Target, an HNH nuclease domain-containing protein: MKYAKPKRINQVSKKRQEDNEIYKVIRQEFLSKEYNQKCFIEQCNKQATTIEHTRGRVGYADDWARENGITLFLDVRFWKPCCLEHNLELERNPELSKQYQLSRIHGGKKE
Starting binder, a nanobody (VHH): QVQLQESGGGLVQAGGSLRLSCAASGNTSSINQMGWYRQAPGKEREFVAAIDSDHVIQYADSVKGRFTISRDNAKNTVYLQMNSLKPEDTAVYYCASSGTAYWGQGTQVTVSS

Backbone model:
């Protein structure tokens, strides 16, 4: 690694590109459902415009998904409808995340 | 890791305008949502506005119609145009981004009556 510059690996792989296109389609379908129109956070009456990924999508969560044969960010079992406010807040408010029993491995290392 | 740099705060008279900027750097490929929170002395931090990479927008009710959020996806930068400022808008404004839980130092906005 240190003696020759590797090729830049900042491009999204072909498989990742295909998965991202699938994600866009199923995301629109998910958010179009009547039962997914409101943010899942209690007493939030805001429209859901994004997805809270309750098992995360990177880091340890990706490793777990690989071991289980799951493309985690495409698995709607782990999706919740969310507004932009709470989607940003849940990543940085562990007290709120605990209230909803969201995964602590979200985007990080398993403890 | 994503780093956030806020700028554009200052002192302004009521009814005036300011434009805040927040540039994201580092591992920015996973950034989708960006937004703004604010915290006034003695109060809890509150949501102001957010925008995603497809330009879907959400505002807090208290700023709707006065503030406009926008973003430049190529620069990973979010902007907050604040018009018709009121003394109750006085706060430290913090940028938020998906991909980091870290709150930066923020930028002070002070609106004098």
């Amino acid at each position: 690694m240190k003696y020759a510059k590797p090729k830049r690996i900042n491009q999204v792989s072909k498989k990742r590109q295909e998965d991202n296109e699938i994600y866009k389609v199923i995301r629109q379908e998910f958010l179009s459902k009547e039962y997914n129109q409101k943010c899942f956070i209690e007493q939030c009456n805001k429209q859901a415009t994004t997805i809270e990924h309750t098992r995360g999508r990177v880091g340890y969560a990706d490793d777990w998904a690989r071991e289980n044969g799951i493309t985690l960010f495409l698995d709607v079992r782990f999706w919740k409808p969310c507004c932009l406010e709470h989607n940003l807040e849940l990543e940085r408010n562990p007290e709120l995340s605990k209230q909803y029993q969201l995964s602590r491995i979200h985007g990080g290392k398993k403890e | 890791q994503v780093q956030l740099q806020e700028s554009g705060g200052g002192l302004v008279q009521a009814g005036g305008s300011l434009r805040l900027s927040c540039a994201a750097s580092g591992n920015t490929s996973s950034i989708n949502q960006m937004g703004w929170y604010r915290q006034a002395p003695g109060k809890e931090r509150e949501f102001v506005a957010a925008i995603d990479s497809d330009h879907v927008i959400q505002y807090a009710d208290s700023v709707k119609g006065r503030f406009t959020i926008s973003r430049d996806n190529a620069k990973n930068t979010v902007y907050l145009q604040m018009n018709s400022l009121k003394p109750e808008d006085t706060a430290v404004y913090y940028c938020a981004s998906s991909g980091t839980a870290y709150w930066g130092q923020g930028t002070q906005v002070t609106v004098s009556s």

Residues are numbered sequentially along each chain as shown, so the binder's numbers don't follow an antibody numbering scheme. HNH domains are best known as metal-dependent nucleases that cut DNA. Every structure and outcome below is computed, and none has been checked by experiment.

The site on the target is a helical stretch running from L84 to R92, flanked by strand residues T49 and T50 and by loop residues such as C83. It mixes greasy leucines (L84, L88) with acids (E85, E91) and a basic residue, R92. In the starting model, binder Q33 in CDR1 hydrogen-bonds to T50 and N87 and lies against L88. In CDR2, A50 rests on L84, V56 on T49, and Q58 on C83, L84 and E85, with its side chain also hydrogen-bonding to the backbone of L84 and E85. In CDR3, the backbones of S97 and T100 hydrogen-bond to R92 and that of G99 to E91, while A101 lies against R92. Framework residues Y37, F47 and W103 complete the contact, the first two at E85 and the last at R92.

Trial 1 combines G35->E/G99->T/A101->Q, one mutation in CDR1 and two in CDR3. It is predicted to bind far more weakly, and the working design stays as it is. G35 sits near L88, G99 gives a backbone hydrogen bond to E91, and A101 covers R92; with the mutations, the model finds no dependable placement. Larger side chains at tight positions may be the problem, but the trial can't say which one matters.

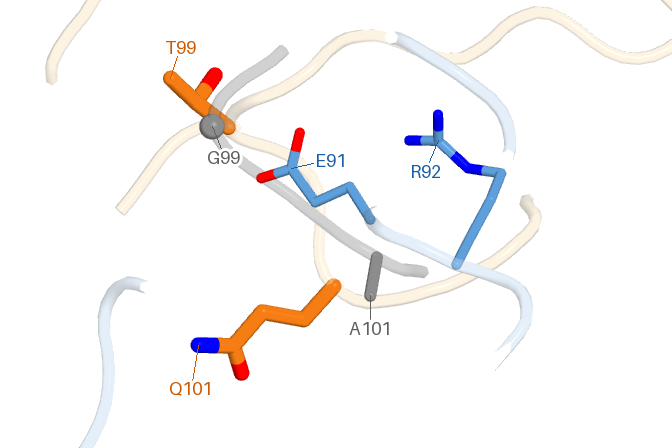
Binder mutations G99->T and A101->Q near target E91 and R92, with the old side chains in gray, the new ones in orange and the target's residues in blue. In every panel, a dashed line is a polar contact in that particular model; the text follows the consensus of the predictions, so the two can differ.

Trial 2 tests A50->Y in CDR2. The modelled interface deteriorates badly, so alanine is kept. A50 is a small residue resting on L84, and the tyrosine variant has no reliable pose. The likely reason is size: a bulky ring replaces a single methyl group where the surfaces already meet.

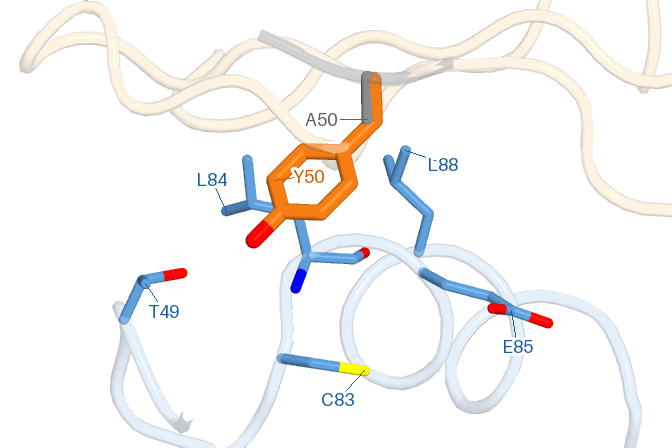
Binder mutation A50->Y laid onto the earlier pose, near target T49, C83, L84, E85 and L88.

Trial 3 returns to CDR1 with G35->P, alone this time. Predicted binding is greatly reduced, and the mutation is dropped. G35 makes only slight contact with L88, so little direct contact is at stake. Proline restricts the backbone far more than glycine does, which may disturb the loop and explain why the complex is no longer modelled with any certainty.

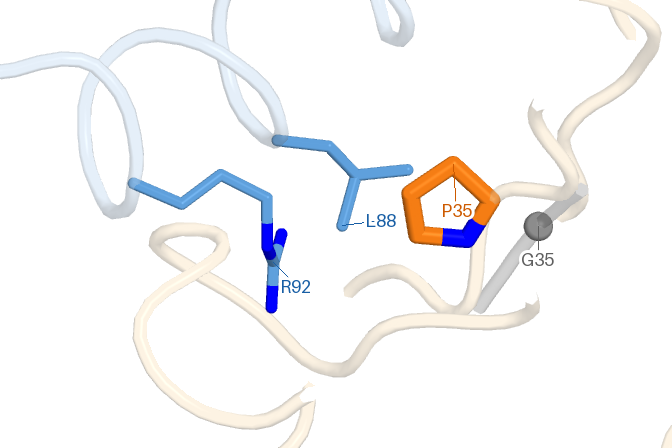
Binder mutation G35->P laid onto the earlier pose, near target L88 and R92.

Trial 4 places a large aromatic at the start of CDR3, A96->W. It is expected to be a much weaker binder and isn't carried forward. A96 lightly brushes R92 in the working design; with tryptophan, the predicted arrangement falls apart. An aromatic ring can sit well against an arginine, but here its bulk probably costs more than it could bring.

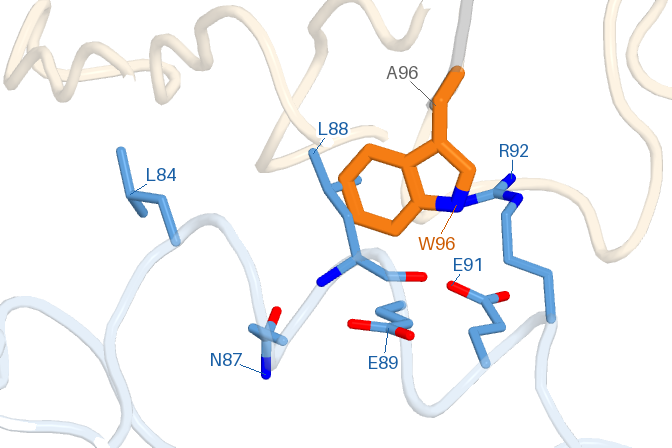
Binder mutation A96->W laid onto the earlier pose, near target L84, N87, L88, E89, E91 and R92.

Trial 5 joins D52->S/Y59->F in CDR2 with Y102->F in CDR3. Predicted binding is essentially unchanged, and the working design stands. S52 now rests on L84, which D52 only grazed along with R27. F59 and F102 keep the faint contacts of the tyrosines with K46 and R92. Those two mutations remove only a hydroxyl each, which fits the flat result.

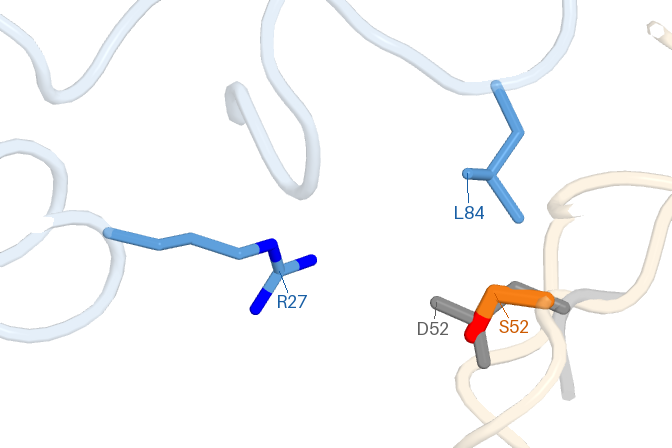
Binder mutation D52->S near target R27 and L84.

Trial 6 is the single mutation S97->D in CDR3. It is expected to hurt severely, and serine remains. The backbone of S97 hydrogen-bonds to R92, and the aspartate variant yields no trustworthy pose. An acid near an arginine might look attractive, so opposite charge alone is evidently not enough in the model; the contacts don't show why.

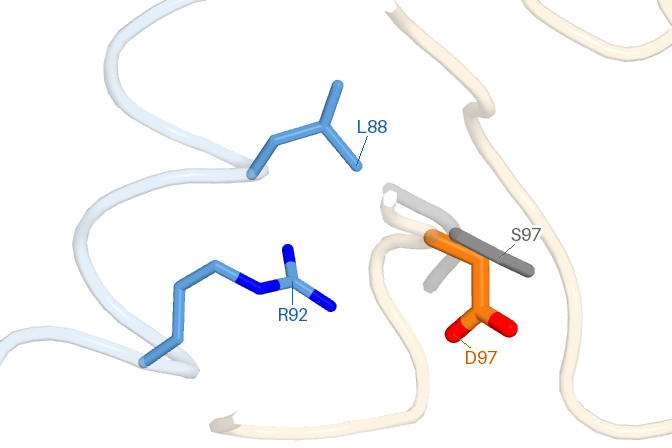
Binder mutation S97->D laid onto the earlier pose, near target L88 and R92.

Trial 7 changes all three loops at once: Q33->H/V56->T/A96->Q. The result is predicted to bind far more weakly, and none of it is kept. Q33 bonds to T50 and N87 and lies against L88, V56 covers T49, and A96 touches R92 lightly. None of these contacts can be relied on in the variant. Threonine is more polar than valine and glutamine larger than alanine, but the blame can't be divided.

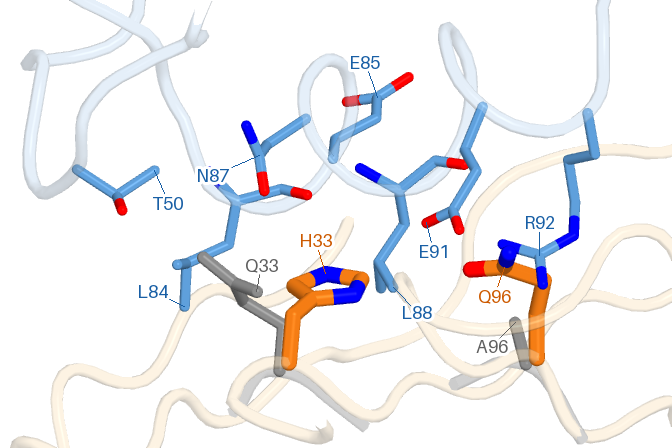
Binder mutations Q33->H and A96->Q laid onto the earlier pose, near target T50, L84, E85, N87, L88, E91 and R92.

Trial 8 makes one mutation at the end of CDR2, Y59->P. The modelled interface improves, and P59 enters the working design. The tyrosine had only a weak contact with K46, and the proline has no lasting contact at all. The gains appear elsewhere: framework Y37 now hydrogen-bonds to E89 and lies against R92, and framework D61 forms a salt bridge with K46. Removing the large side chain may give D61 freer access to K46, though this is only an inference.

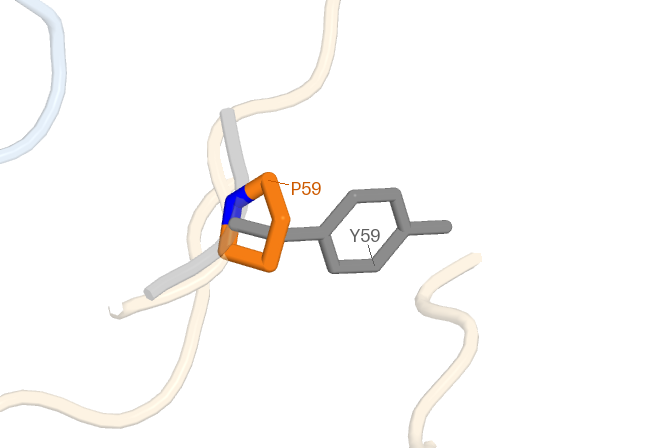
Binder mutation Y59->P, with no target residue close enough to be drawn.

Trial 9 tries V56->I/P59->Y in CDR2 together with S98->K in CDR3. It is expected to be a weaker binder, so P59 and its companions stay. I56 still covers T49, and Y59 again lacks a steady partner. K98 gains a salt bridge with E52 and a side-chain hydrogen bond to the backbone of N87, and Q58 gains a hydrogen bond to E85, but A101 loses its packing against R92. The new polar contacts evidently don't repay the overall cost, whose source is unclear.

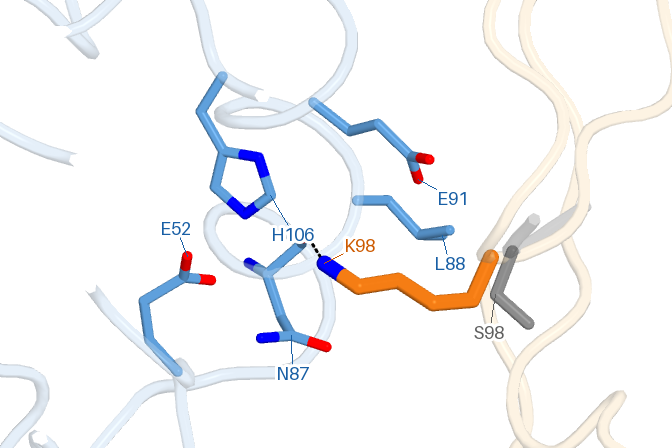
Binder mutation S98->K near target E52, N87, L88, E91 and H106.

Trial 10 combines V56->T/I57->L in CDR2 with G99->S in CDR3. Predicted binding is sharply reduced, and the working design is retained. V56 covers T49, I57 just reaches L84, and the backbone of G99 bonds to E91; no firm pose survives the changes. Swapping greasy valine for polar threonine may weaken the fit, but the serine could equally be responsible.

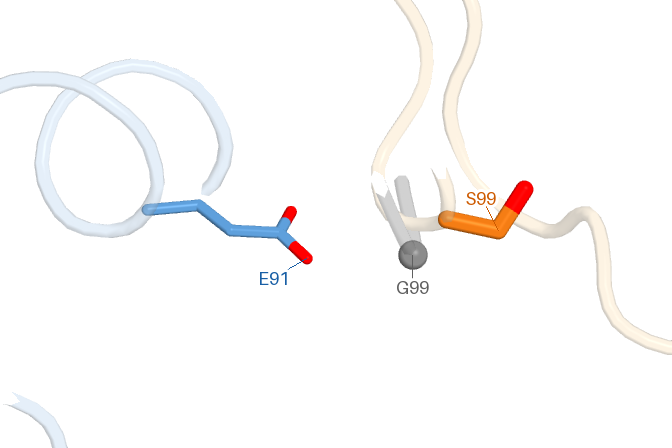
Binder mutation G99->S laid onto the earlier pose, near target E91.

Trial 11 spreads M34->F/V56->F/T100->N over the three loops. The modelled interface deteriorates badly, and nothing is carried forward. M34 lies at the edge of L88, V56 on T49, and the backbone of T100 bonds to R92, yet the variant can't be placed with any assurance. Two added aromatic rings suggest crowding, though the mutations aren't separated.

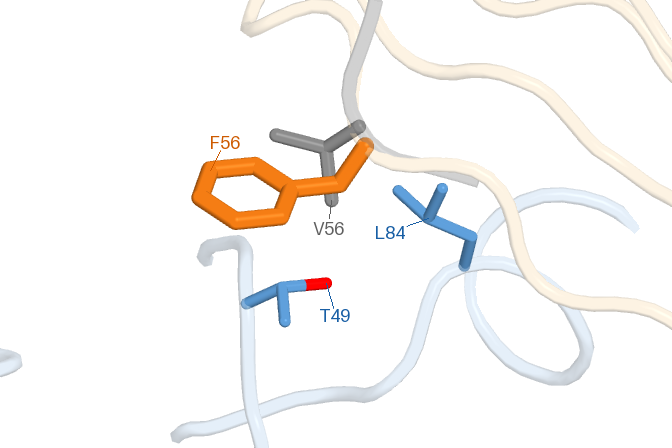
Binder mutation V56->F laid onto the earlier pose, near target T49 and L84.

Trial 12 isolates D52->T in CDR2. It is predicted to bind more weakly, and aspartate stays. Both D52 and T52 lie against L84, so the listed contacts don't explain the loss. Removing the negative charge isn't a sufficient account either, since serine at this position was tolerated in company with other mutations.

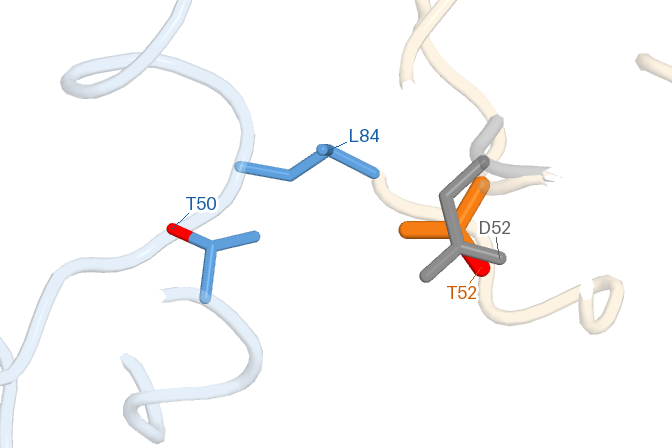
Binder mutation D52->T near target T50 and L84.

Trial 13 puts in three aromatics, Q33->W/M34->Y in CDR1 and A50->F in CDR2. This is expected to hurt greatly, and the working design is unchanged. Q33 now lies against L84 and L88 and bonds to N87, while A50 rests on L84; the variant gives no dependable complex. So much added bulk around the leucines is a plausible cause, and A50 has already failed to accept a ring on its own.

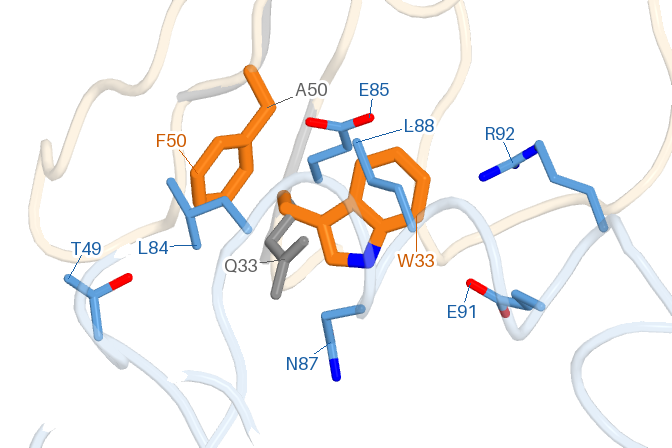
Binder mutations Q33->W and A50->F laid onto the earlier pose, near target T49, L84, E85, N87, L88, E91 and R92.

Trial 14 is S98->N, a modest change in CDR3. Even so, it is predicted to bind far more weakly, and serine is kept. S98 has only slight contact with L88 and E91, and the asparagine variant has no settled pose. Size is a poor explanation, because the longer lysine, tried here with other mutations, left the complex modelled. The cause remains open.

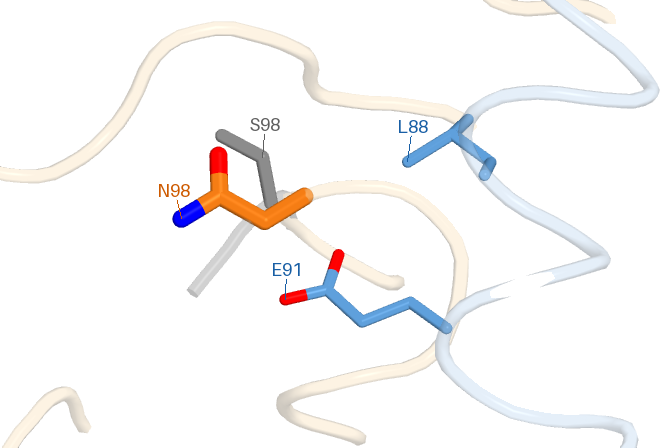
Binder mutation S98->N laid onto the earlier pose, near target L88 and E91.

Trial 15 joins A50->P in CDR2 with S97->D/G99->D in CDR3. Predicted binding collapses, and all three are set aside. A50 rests on L84, and the backbones of S97 and G99 bond to R92 and E91. Placing an acid at G99, beside E91, invites charge repulsion, but S97->D is already damaging alone, so the share of each is unknown.

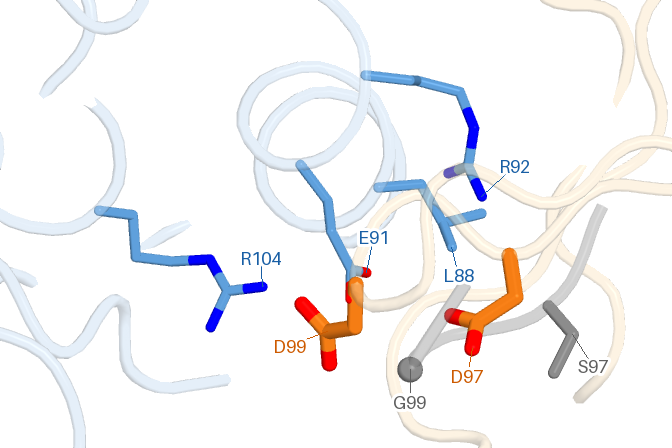
Binder mutations S97->D and G99->D laid onto the earlier pose, near target L88, E91, R92 and R104.

Trial 16 combines S30->G/Q33->I in CDR1 with T100->N in CDR3. It is predicted to bind more tightly, and all three mutations join the working design. Position 30 has no steady contact before or after, and N100 keeps the backbone hydrogen bond to R92. I33 gives up glutamine's hydrogen bond to N87 but lies against L84, N87 and L88. A greasy side chain suits the two leucines, which may account for the gain, though the trial doesn't isolate it.

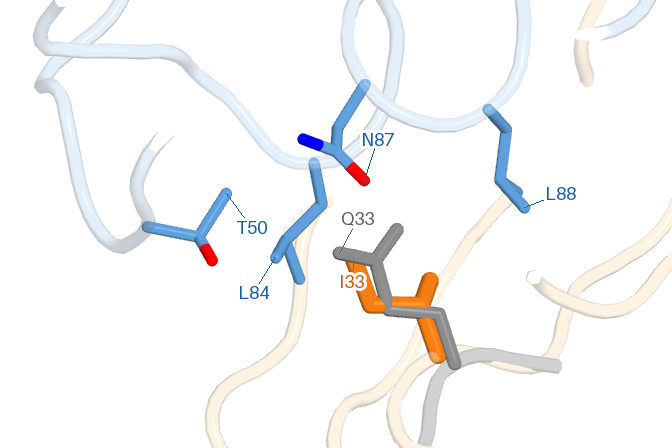
Binder mutation Q33->I near target T50, L84, N87 and L88.

Trial 17 follows with I33->F alone. The modelled interface deteriorates, and isoleucine stays. F33 keeps the contacts with L84, N87 and L88 and adds T50, but V56 loses T49 and Q58 loses its packing on E85. The larger ring probably gains its own contact at the expense of CDR2.

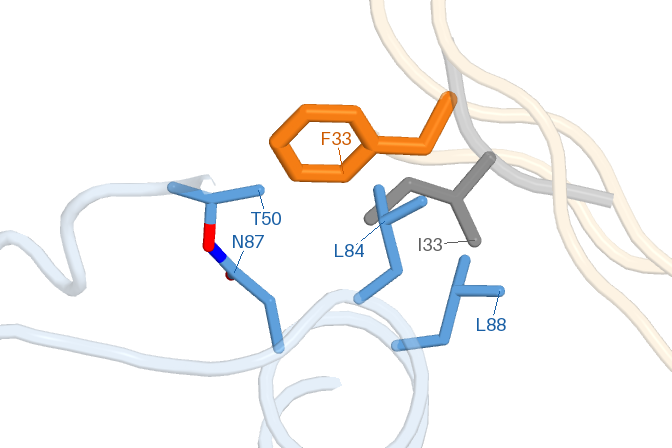
Binder mutation I33->F near target T50, L84, N87 and L88.

Trial 18 sets I33->V in CDR1 beside G99->L/N100->R in CDR3. It is expected to be a much weaker binder, and the working design holds. V33 keeps L84 and L88 but loses N87. L99 and R100 only skim E91, and the backbone hydrogen bonds to E91 and R92 are gone. Y37 gains packing on L88, while Q58 loses E85 and D61 loses its salt bridge with K46. The larger CDR3 side chains may displace the loop, but valine's part can't be separated.

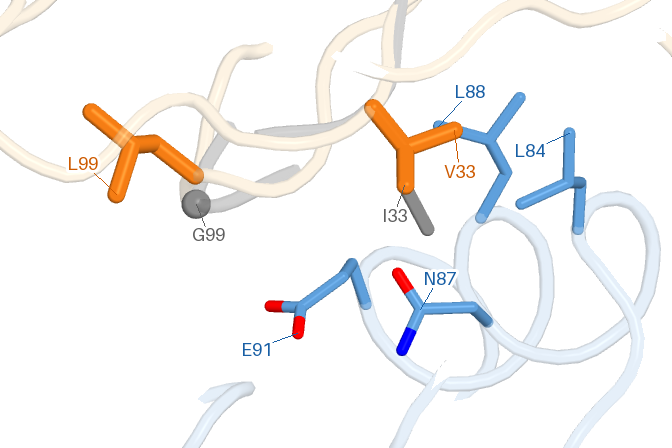
Binder mutations I33->V and G99->L, with the old binder laid onto the new pose, near target L84, N87, L88 and E91.

Trial 19 tests A50->I in CDR2. Predicted binding is severely reduced, and alanine is retained. A50 rests on L84, and the isoleucine variant has no reliable placement. Isoleucine is greasy, as the neighboring leucine would seem to favor, so size is again the likelier obstacle.

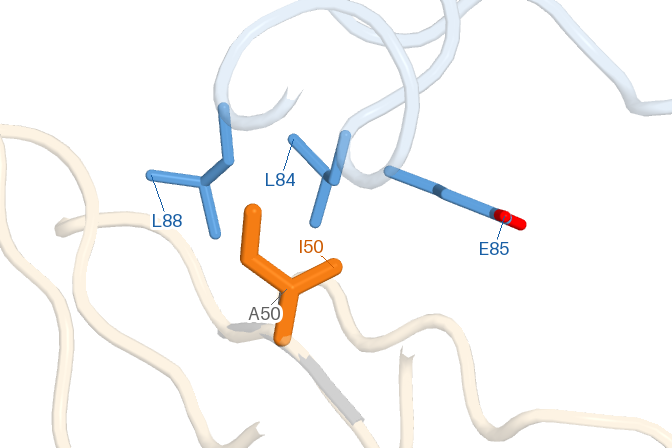
Binder mutation A50->I laid onto the earlier pose, near target L84, E85 and L88.

The best design overall is the one left by trial 16, carrying S30->G/Q33->I/Y59->P/T100->N, and it is predicted to bind far more tightly than the starting binder.

Final design: QVQLQESGGGLVQAGGSLRLSCAASGNTSGINIMGWYRQAPGKEREFVAAIDSDHVIQPADSVKGRFTISRDNAKNTVYLQMNSLKPEDTAVYYCASSGNAYWGQGTQVTVSS

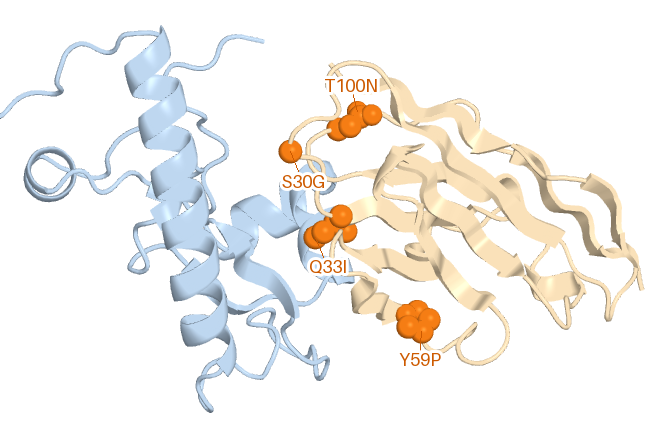
The whole final complex, with the target in pale blue, the binder in pale orange and the side chains that differ from the start as orange spheres.

The predictions favor a binder that meets the target's L84 and L88 with a greasy, mid-sized residue at position 33. Isoleucine is in the best design, and phenylalanine alone is worse; histidine, tryptophan and valine fail only in company, so they are less clearly judged. Position 50 should stay small: tyrosine and isoleucine each fail alone. V56, over T49, is best left as valine, though its replacements are never tested singly. Q58 deserves keeping for its reach to C83, L84 and E85.

In CDR3, the backbone hydrogen bonds to E91 and R92 are worth protecting. That favors S97, since aspartate fails alone, and probably G99, whose replacements fail only in combinations. Asparagine is compatible with position 100 in the best design, despite appearing in a failed combination earlier. Tryptophan at 96, asparagine at 98 and proline at 35 are best avoided. At the edge, proline at 59 goes with D61 pairing with K46 and Y37 reaching E89 and R92. The broad lesson is to fill the leucine patch modestly, match charge at the rim, and avoid bulk where the chains already meet closely.